# Mutating a nanobody against an Acinetobacter LysR-type domain

The surface this nanobody covers is mostly helical, a spread of aromatic and methionine side chains dotted with lysines, with short strands contributing the rest. It belongs to an HTH lysR-type domain-containing protein from an unclassified Acinetobacter.

Target sequence: MDRNLQFLAPLNGINEKRLRYFYTVMMFGSMRKAADILNIEQSAMSRQIQLFESELKINLFKRKGRHIIPTEAAYLVLEYFKENKNRENELFDSLT

Starting nanobody: EVQLVESGGGLVQAGGSLRLSCVASGIKSPLNAVAWYRQPPGNERDWVATILGDSTYYADSVKGRFTVSRDNAKNTLYLQMNSLEPEDTATYYCWDFNYVIWGQGTLVTVSS

Every structure and outcome here reflects a computer's prediction of the interface, not a laboratory measurement.

The nanobody starts out using its framework and two of its binding loops, CDR2 and CDR3. CDR2 lies against target Met27, Phe28, Lys33 and Ile37, while CDR3 reaches target Tyr23, Met26, Met27, Leu78 and Lys82. Numbering runs sequentially along each chain and follows no antibody scheme.

Mutations are always in the binder. Each variant is built on the current lead, the best design so far, and its mutations carry forward only if it takes over that role.

## Variant 1

After mutating Thr50 to Ser and Val100 to Glu, predicted affinity falls far below that of the starting design. In CDR2, Thr50 hydrogen-bonds to the backbone of target Met27 and rests against Phe28. In CDR3, Val100 touches target Leu78 and Lys82. The variant has no reliable pose, so the cause is uncertain, but losing a methyl group and placing a charge beside a leucine could both hurt.

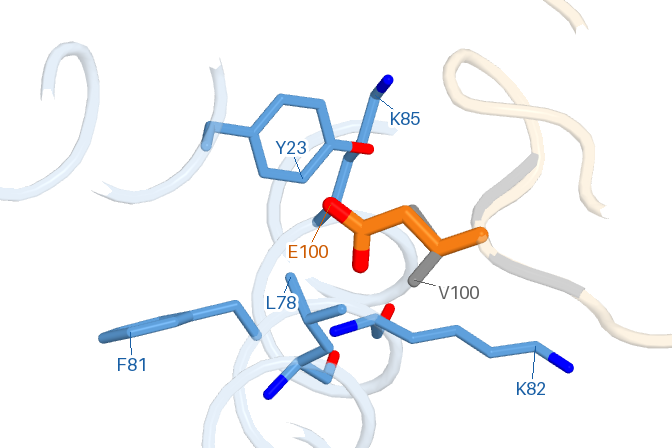
Val100 to Glu, laid onto the earlier pose near target Leu78 and Lys82, with the old side chain gray, the new one orange and target residues blue. Only one of the repeated predictions is pictured each time, with dashes for its possible hydrogen bonds; some don't hold up in repeat predictions, and the text doesn't count them.

## Variant 2

The predicted affinity conferred by Thr50 to Trp and Tyr57 to Ile trails the current lead's by a wide margin. Both original CDR2 residues lean on target Phe28, and Tyr57 also reaches target Ile37. No dependable pose emerges. Tryptophan may crowd the space threonine occupied, while isoleucine gives up a broad aromatic face.

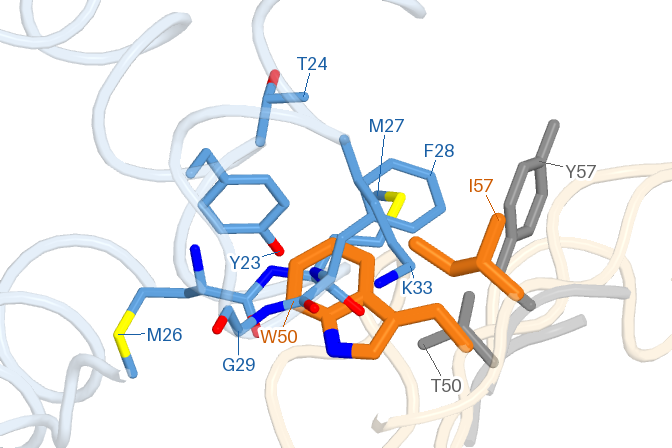
Thr50 to Trp and Tyr57 to Ile, laid onto the earlier pose beside target Met27, Phe28 and Lys33.

## Variant 3

Benchmarked against the current lead, the variant with Thr50 to Asn and Asn98 to Met ranks far lower for predicted binding. Asn98 in CDR3 only grazes target Tyr23 and Lys85, so disturbing Thr50's hydrogen bond is a tempting explanation. Without a trustworthy pose, however, neither mutation can be singled out.

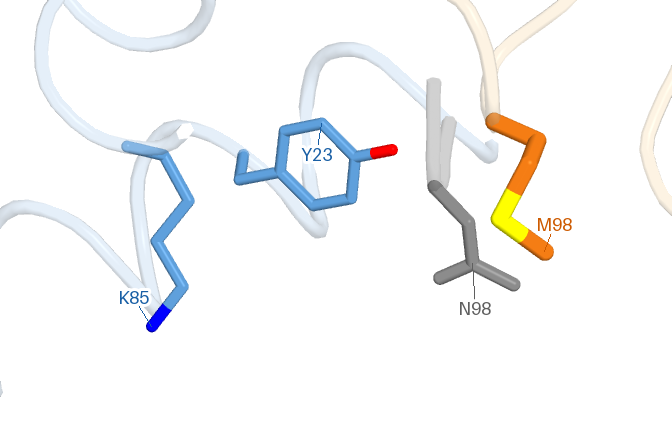
Asn98 to Met, with target Tyr23 and Lys85.

## Variant 4

According to the prediction, Val100 to Phe and Ile101 to Glu make the binder better at holding the target. Where valine touched target Leu78 and Lys82, the larger ring spans Tyr23, Phe81, Lys82 and Lys85. Its CDR3 neighbour Glu101 turns a glancing contact with target Lys82 into a salt bridge. Elsewhere, binder Tyr37 gains target Tyr75, and binder Leu52 leaves target Met27.

Wider packing and charge pairing may both contribute. This variant becomes the current lead.

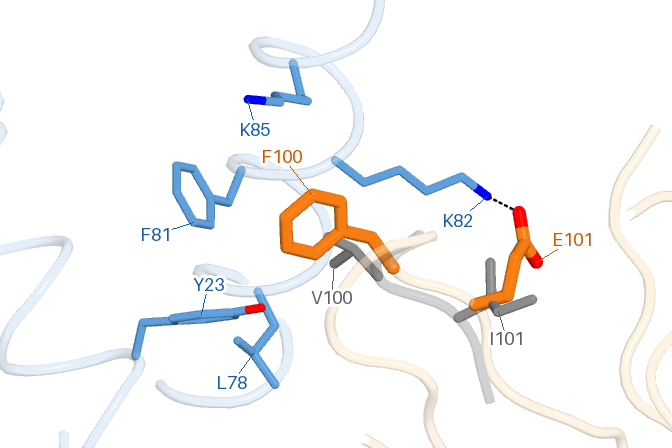
Val100 to Phe and Ile101 to Glu, with target Tyr23, Phe81, Lys82 and Lys85.

## Variant 5

The variant with Thr50 to Ala and Tyr57 to Phe is predicted to be a much worse binder than the current lead. Each mutation removes a hydroxyl beside target Phe28, and alanine's side chain cannot hydrogen-bond to the backbone of target Met27. That loss may matter in this lead, though the pose is too uncertain to tell.

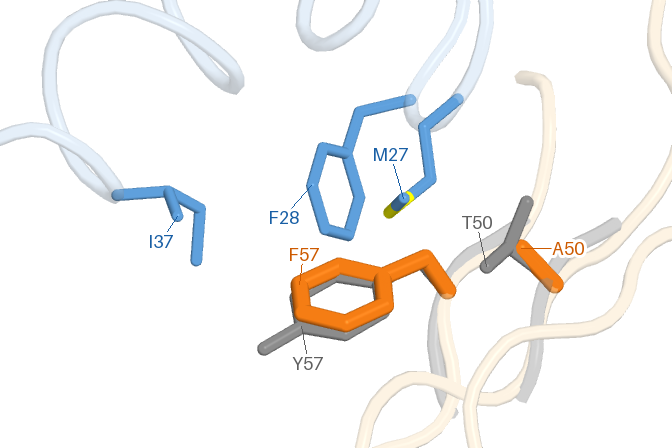
Tyr57 to Phe and Thr50 to Ala, laid onto the earlier pose near target Met27, Phe28 and Ile37.

## Variant 6

Following Tyr57 to Ser, Tyr58 to Arg, Asn98 to Phe and Phe100 to Arg, computed affinity drops sharply relative to the current lead. Positions 57 and 100 lose rings that met target Phe28 and Phe81, respectively. The arginines also replace residues beside target Lys33 and Lys82, where like charges could repel. No reliable pose is available to check either idea.

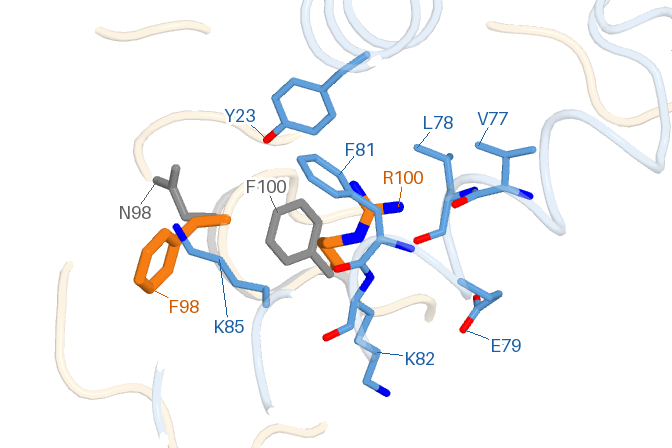
Phe100 to Arg and Asn98 to Phe, laid onto the earlier pose near target Tyr23, Phe81, Lys82 and Lys85.

## Variant 7

The modelled affinity from Tyr57 to Glu and Ala59 to Asn trails that of the current lead. Glu57 stays against target Phe28 and forms a salt bridge with Lys33, but gives up Ile37. Position 59, previously without a lasting contact, just brushes target His67, and binder Phe100 loses target Lys85. The new charge pair may be poor compensation for the lost packing.

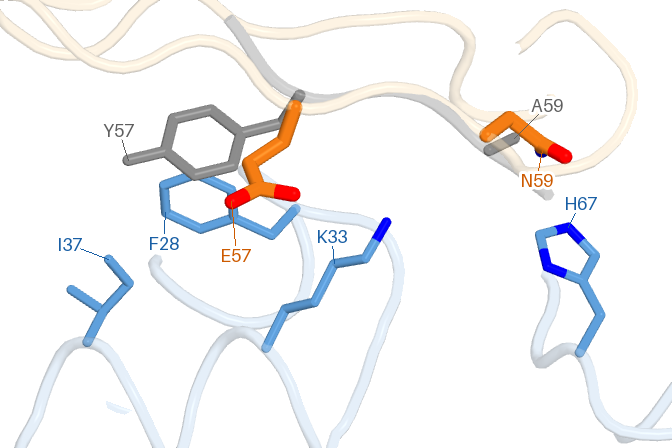
Tyr57 to Glu and Ala59 to Asn, with target Phe28, Lys33, Ile37 and His67.

## Variant 8

Against the current lead, the combination of Asp54 to Ser, Phe97 to Tyr, Phe100 to Val and Glu101 to Ile ranks far lower for predicted binding. Position 54 makes no consistent contact either way. In CDR3, Tyr97 loses target Met26, Val100 loses target Lys85, and Ile101 touches target Lys82 but cannot pair with its charge. The missing salt bridge is one plausible cause among several.

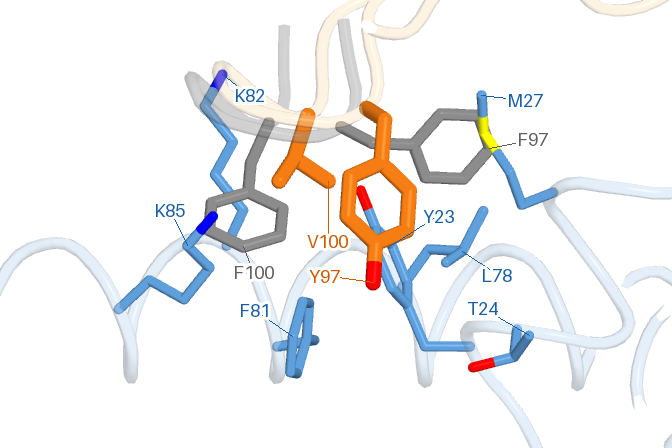
Phe100 to Val and Phe97 to Tyr, with target Tyr23, Met27, Phe81 and Lys82.

## Variant 9

In the prediction, Tyr58 to Trp and Phe100 to Tyr leave the binder about as good at holding the target. Position 58 hydrogen-bonds to target Lys33 through its backbone, which probably explains why the bond survives a new side chain. Tyr100 keeps target Tyr23, Lys82 and Lys85 while losing Phe81. The current lead stays.

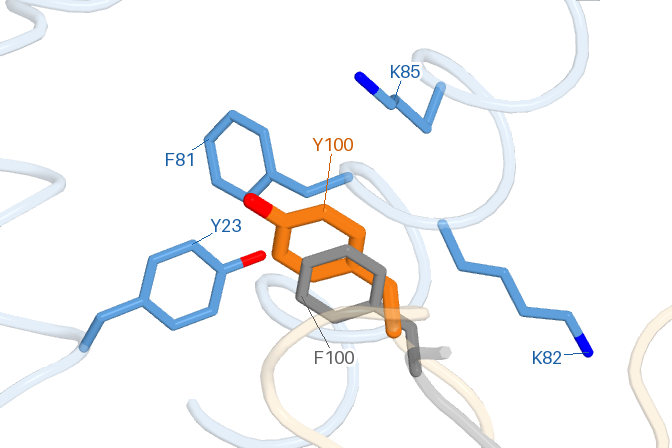
Phe100 to Tyr, with target Tyr23, Phe81, Lys82 and Lys85.

## Variant 10

With Tyr57 to Phe and Phe100 to Leu, the nanobody is expected to be about as good a binder as the current lead. Leu100 reaches the same target residues as the ring did, suggesting that a nonpolar side chain need not be aromatic here. Phe57 keeps target Phe28 but not Ile37, and binder Tyr58 loses its bond to target Lys33. Neither mutation is kept.

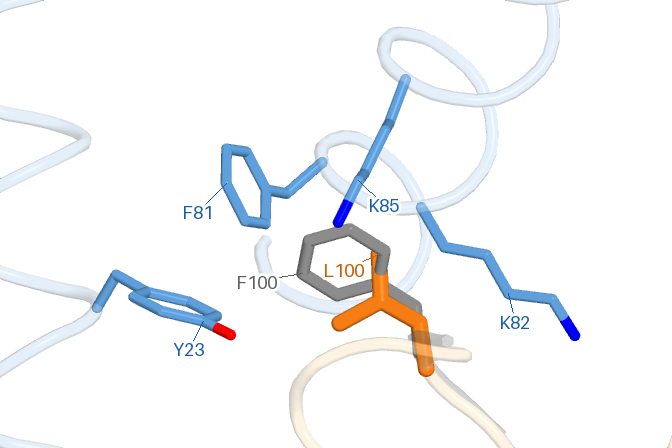
Phe100 to Leu, with target Tyr23, Phe81, Lys82 and Lys85.

## Variant 11

After Tyr57 to Met and Glu101 to Gln, predicted affinity decreases steeply from the current lead's. Glutamine has glutamate's shape without the charge that pairs with target Lys82, and flexible methionine replaces a rigid ring against target Phe28 and Ile37. Either could be costly, but the variant cannot be placed with confidence.

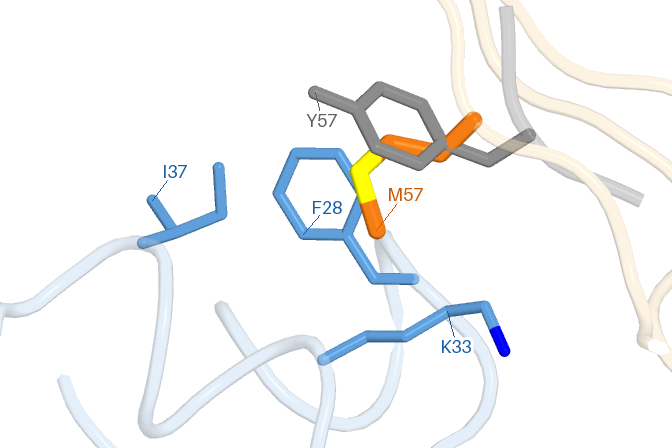
Tyr57 to Met, with target Phe28, Lys33 and Ile37.

## Variant 12

The computed affinity conferred by Leu52 to Gln and Phe100 to Val exceeds that of the current lead. In CDR2, position 52 shifts from target Phe28 to Met27. Val100 keeps target Phe81 and Lys82 but drops Tyr23 and Lys85, while binder Trp95 gains target Met26. Binder Trp47 and Tyr58 lose hydrogen bonds.

With so much lost, the contacts do not readily explain the gain. Both mutations pass into the new current lead.

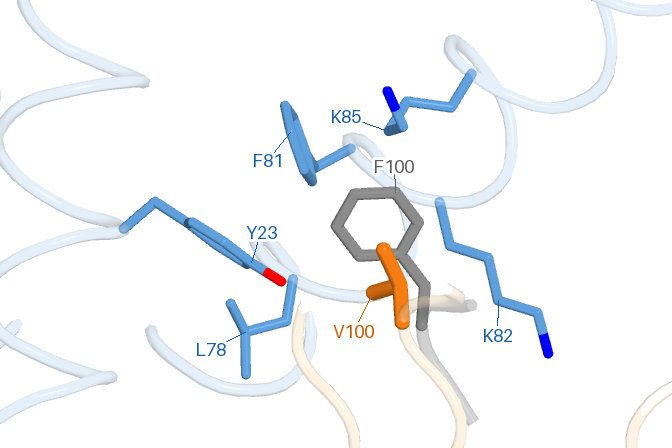
Phe100 to Val, with target Tyr23, Phe81, Lys82 and Lys85.

## Variant 13

Compared with the current lead, the variant with Tyr57 to Phe and Val100 to Phe ranks lower for predicted binding. Both positions keep their partners, with Phe57 adding target Lys33 and Phe100 adding target Tyr23. Binder Trp95, however, loses target Met26. That may outweigh the additions, a reminder to look beyond the mutated residues.

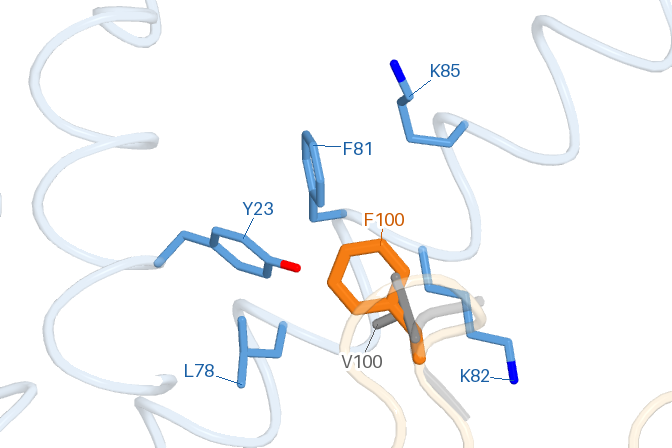
Val100 to Phe, with target Tyr23, Phe81 and Lys82.

## Variant 14

According to the prediction, Thr50 to Phe and Tyr57 to Glu make the binder much worse at holding the target. No convincing pose remains. Phenylalanine cannot reproduce threonine's hydrogen bond to target Met27 and may be too bulky, while glutamate puts a charge where a ring covered target Phe28 and Ile37.

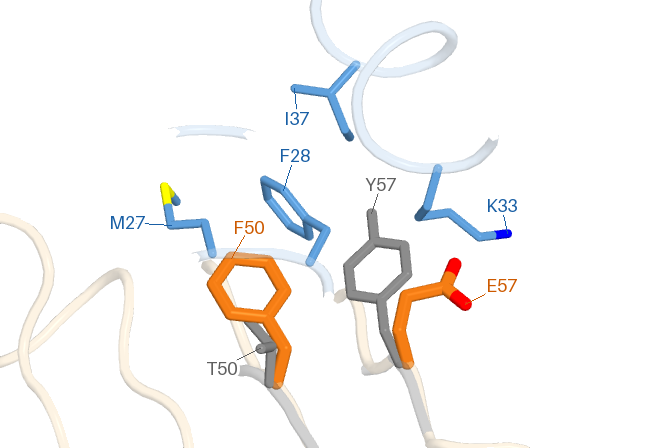
Thr50 to Phe and Tyr57 to Glu, laid onto the earlier pose near target Met27, Phe28, Lys33 and Ile37.

## Variant 15

The variant carrying Tyr57 to Glu, Trp95 to Pro, Phe97 to Ile and Glu101 to Asp is modelled as a far worse binder than the current lead. In the lead, Trp95 covers target Tyr23, Met26 and Leu78, and Phe97 meets target Tyr23 and Met27. Both rings disappear, and proline may distort the base of CDR3. With no settled pose, the blame cannot be divided.

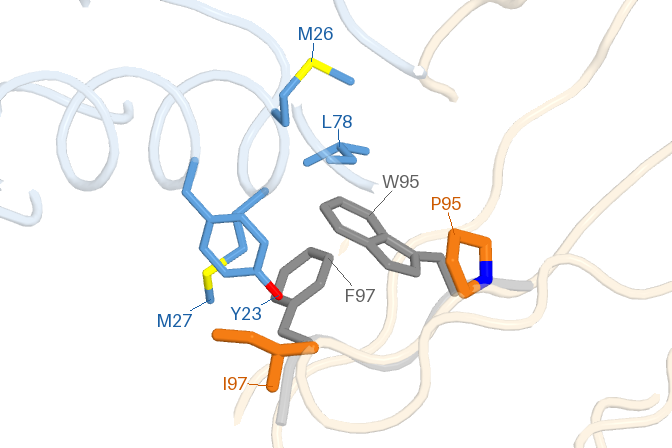
Phe97 to Ile and Trp95 to Pro, laid onto the earlier pose near target Tyr23, Met26, Met27 and Leu78.

## Variant 16

Following Ala33 to Val and Glu101 to Asp, expected affinity decreases relative to the current lead. Val33 in CDR1 presses against target Met27, which alanine only skimmed, and Asp101 keeps the salt bridge to target Lys82. Yet binder Trp95 loses target Met26, and binder Val100 loses target Phe81. The added bulk or the shorter acid may nudge CDR3 out of place.

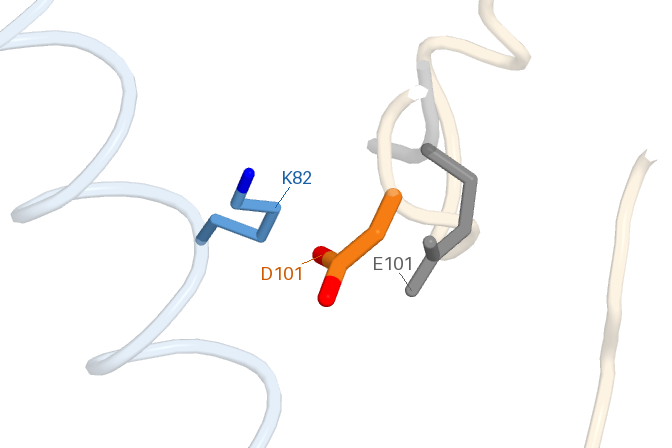
Glu101 to Asp, with target Lys82.

## Variant 17

The predicted affinity from Tyr57 to Phe, Phe97 to Ala, Tyr99 to Arg and Val100 to Phe exceeds that of the current lead. Phe57 retains target Phe28 and Ile37. Ala97 still touches target Tyr23 and Met27, and its backbone keeps a hydrogen bond to that tyrosine. Arg99 makes a faint new contact with target Lys82, Phe100 adds target Tyr23, and binder Trp95 gains target Met27.

Variant 13 makes the same changes at 57 and 100, so the turnaround lies with Ala97, Arg99 or both. Perhaps the smaller residue at 97 leaves more room for Trp95. All four mutations enter the current lead.

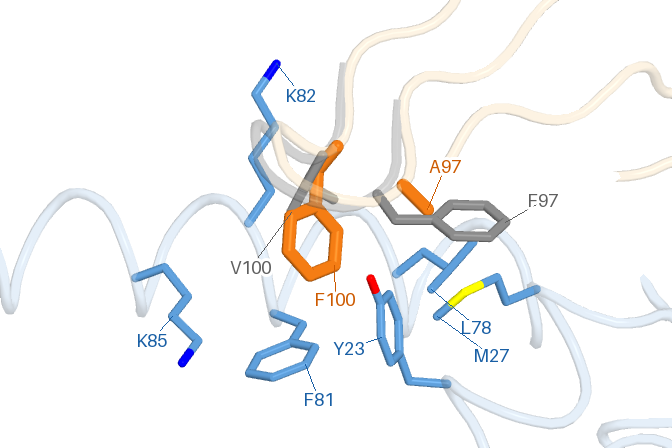
Val100 to Phe and Phe97 to Ala, with target Tyr23, Met27, Phe81 and Lys82.

## Variant 18

Benchmarked against the current lead, the variant with Lys28 to Thr and Thr50 to Ala ranks about equally for predicted binding. Binder position 28, in CDR1, has no stable contact before or after. Ala50 loses the hydrogen bond to target Met27 and the packing against Phe28, but binder Ala33 and Gln52 pick up those two residues, respectively.

This may compensate, and could be why Ala50 with Phe57 is tolerated here but not in variant 5. The current lead stays.

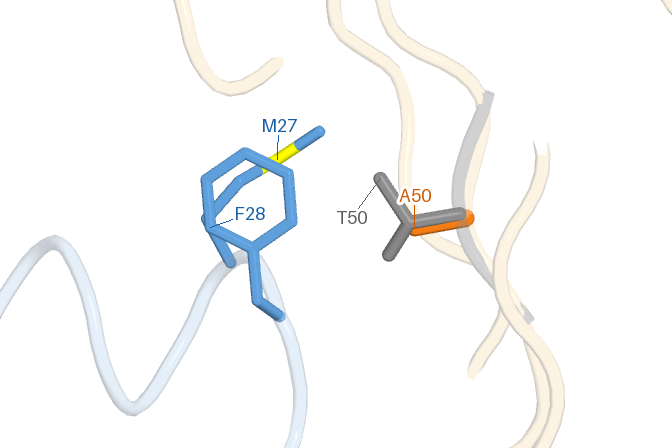
Thr50 to Ala, with target Met27 and Phe28.

## The final design

Variant 17 is the overall best, with predicted binding far better than the starting nanobody's. It carries Leu52 to Gln, Tyr57 to Phe, Phe97 to Ala, Tyr99 to Arg, Val100 to Phe and Ile101 to Glu, and its interface is modelled with confidence.

Final sequence: EVQLVESGGGLVQAGGSLRLSCVASGIKSPLNAVAWYRQPPGNERDWVATIQGDSTFYADSVKGRFTVSRDNAKNTLYLQMNSLEPEDTATYYCWDANRFEWGQGTLVTVSS

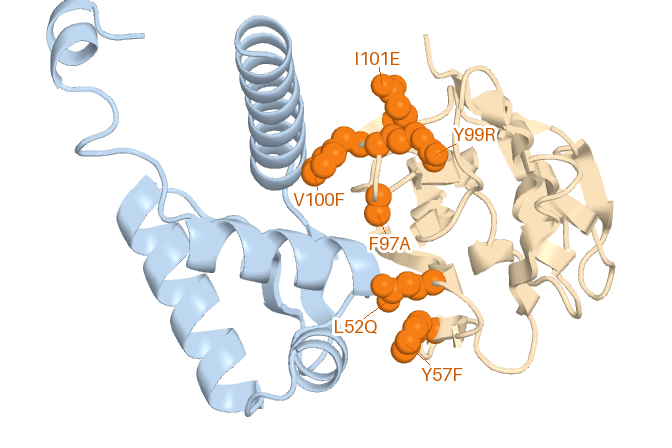
The final complex, with the target pale blue, the binder pale orange and side chains that differ from the start as orange spheres.

## What this target wants from a binder

Since mutations always came in groups, preferences at single positions are inferences. In CDR3, the predictions favor nonpolar packing beside a charge pair: Trp95 across target Tyr23, Met26, Met27 and Leu78, a hydrophobic residue at 100 against target Phe81 and Lys82, and Glu101 bridging to that lysine. Phe, Leu or Val can serve at 100, depending on the surrounding sequence. Position 97 can be as small as alanine, since its backbone supplies the hydrogen bond.

In CDR2, they favor Tyr or Phe at 57 over target Phe28 and Ile37, and Thr50 bonded to the backbone of target Met27, with alanine tolerated in only one setting. The framework, never mutated, completes the interface. Binder Tyr37 and Trp47 bond to the backbone of target Met26 and Met27, binder Glu44 and Asp46 engage target Lys62 and His67, and binder Arg45 and Trp102 rest on target Tyr75.

The predictions argue against bulk at 50, nonaromatic residues at 57, proline at 95, a charge at 100 and replacing Glu101.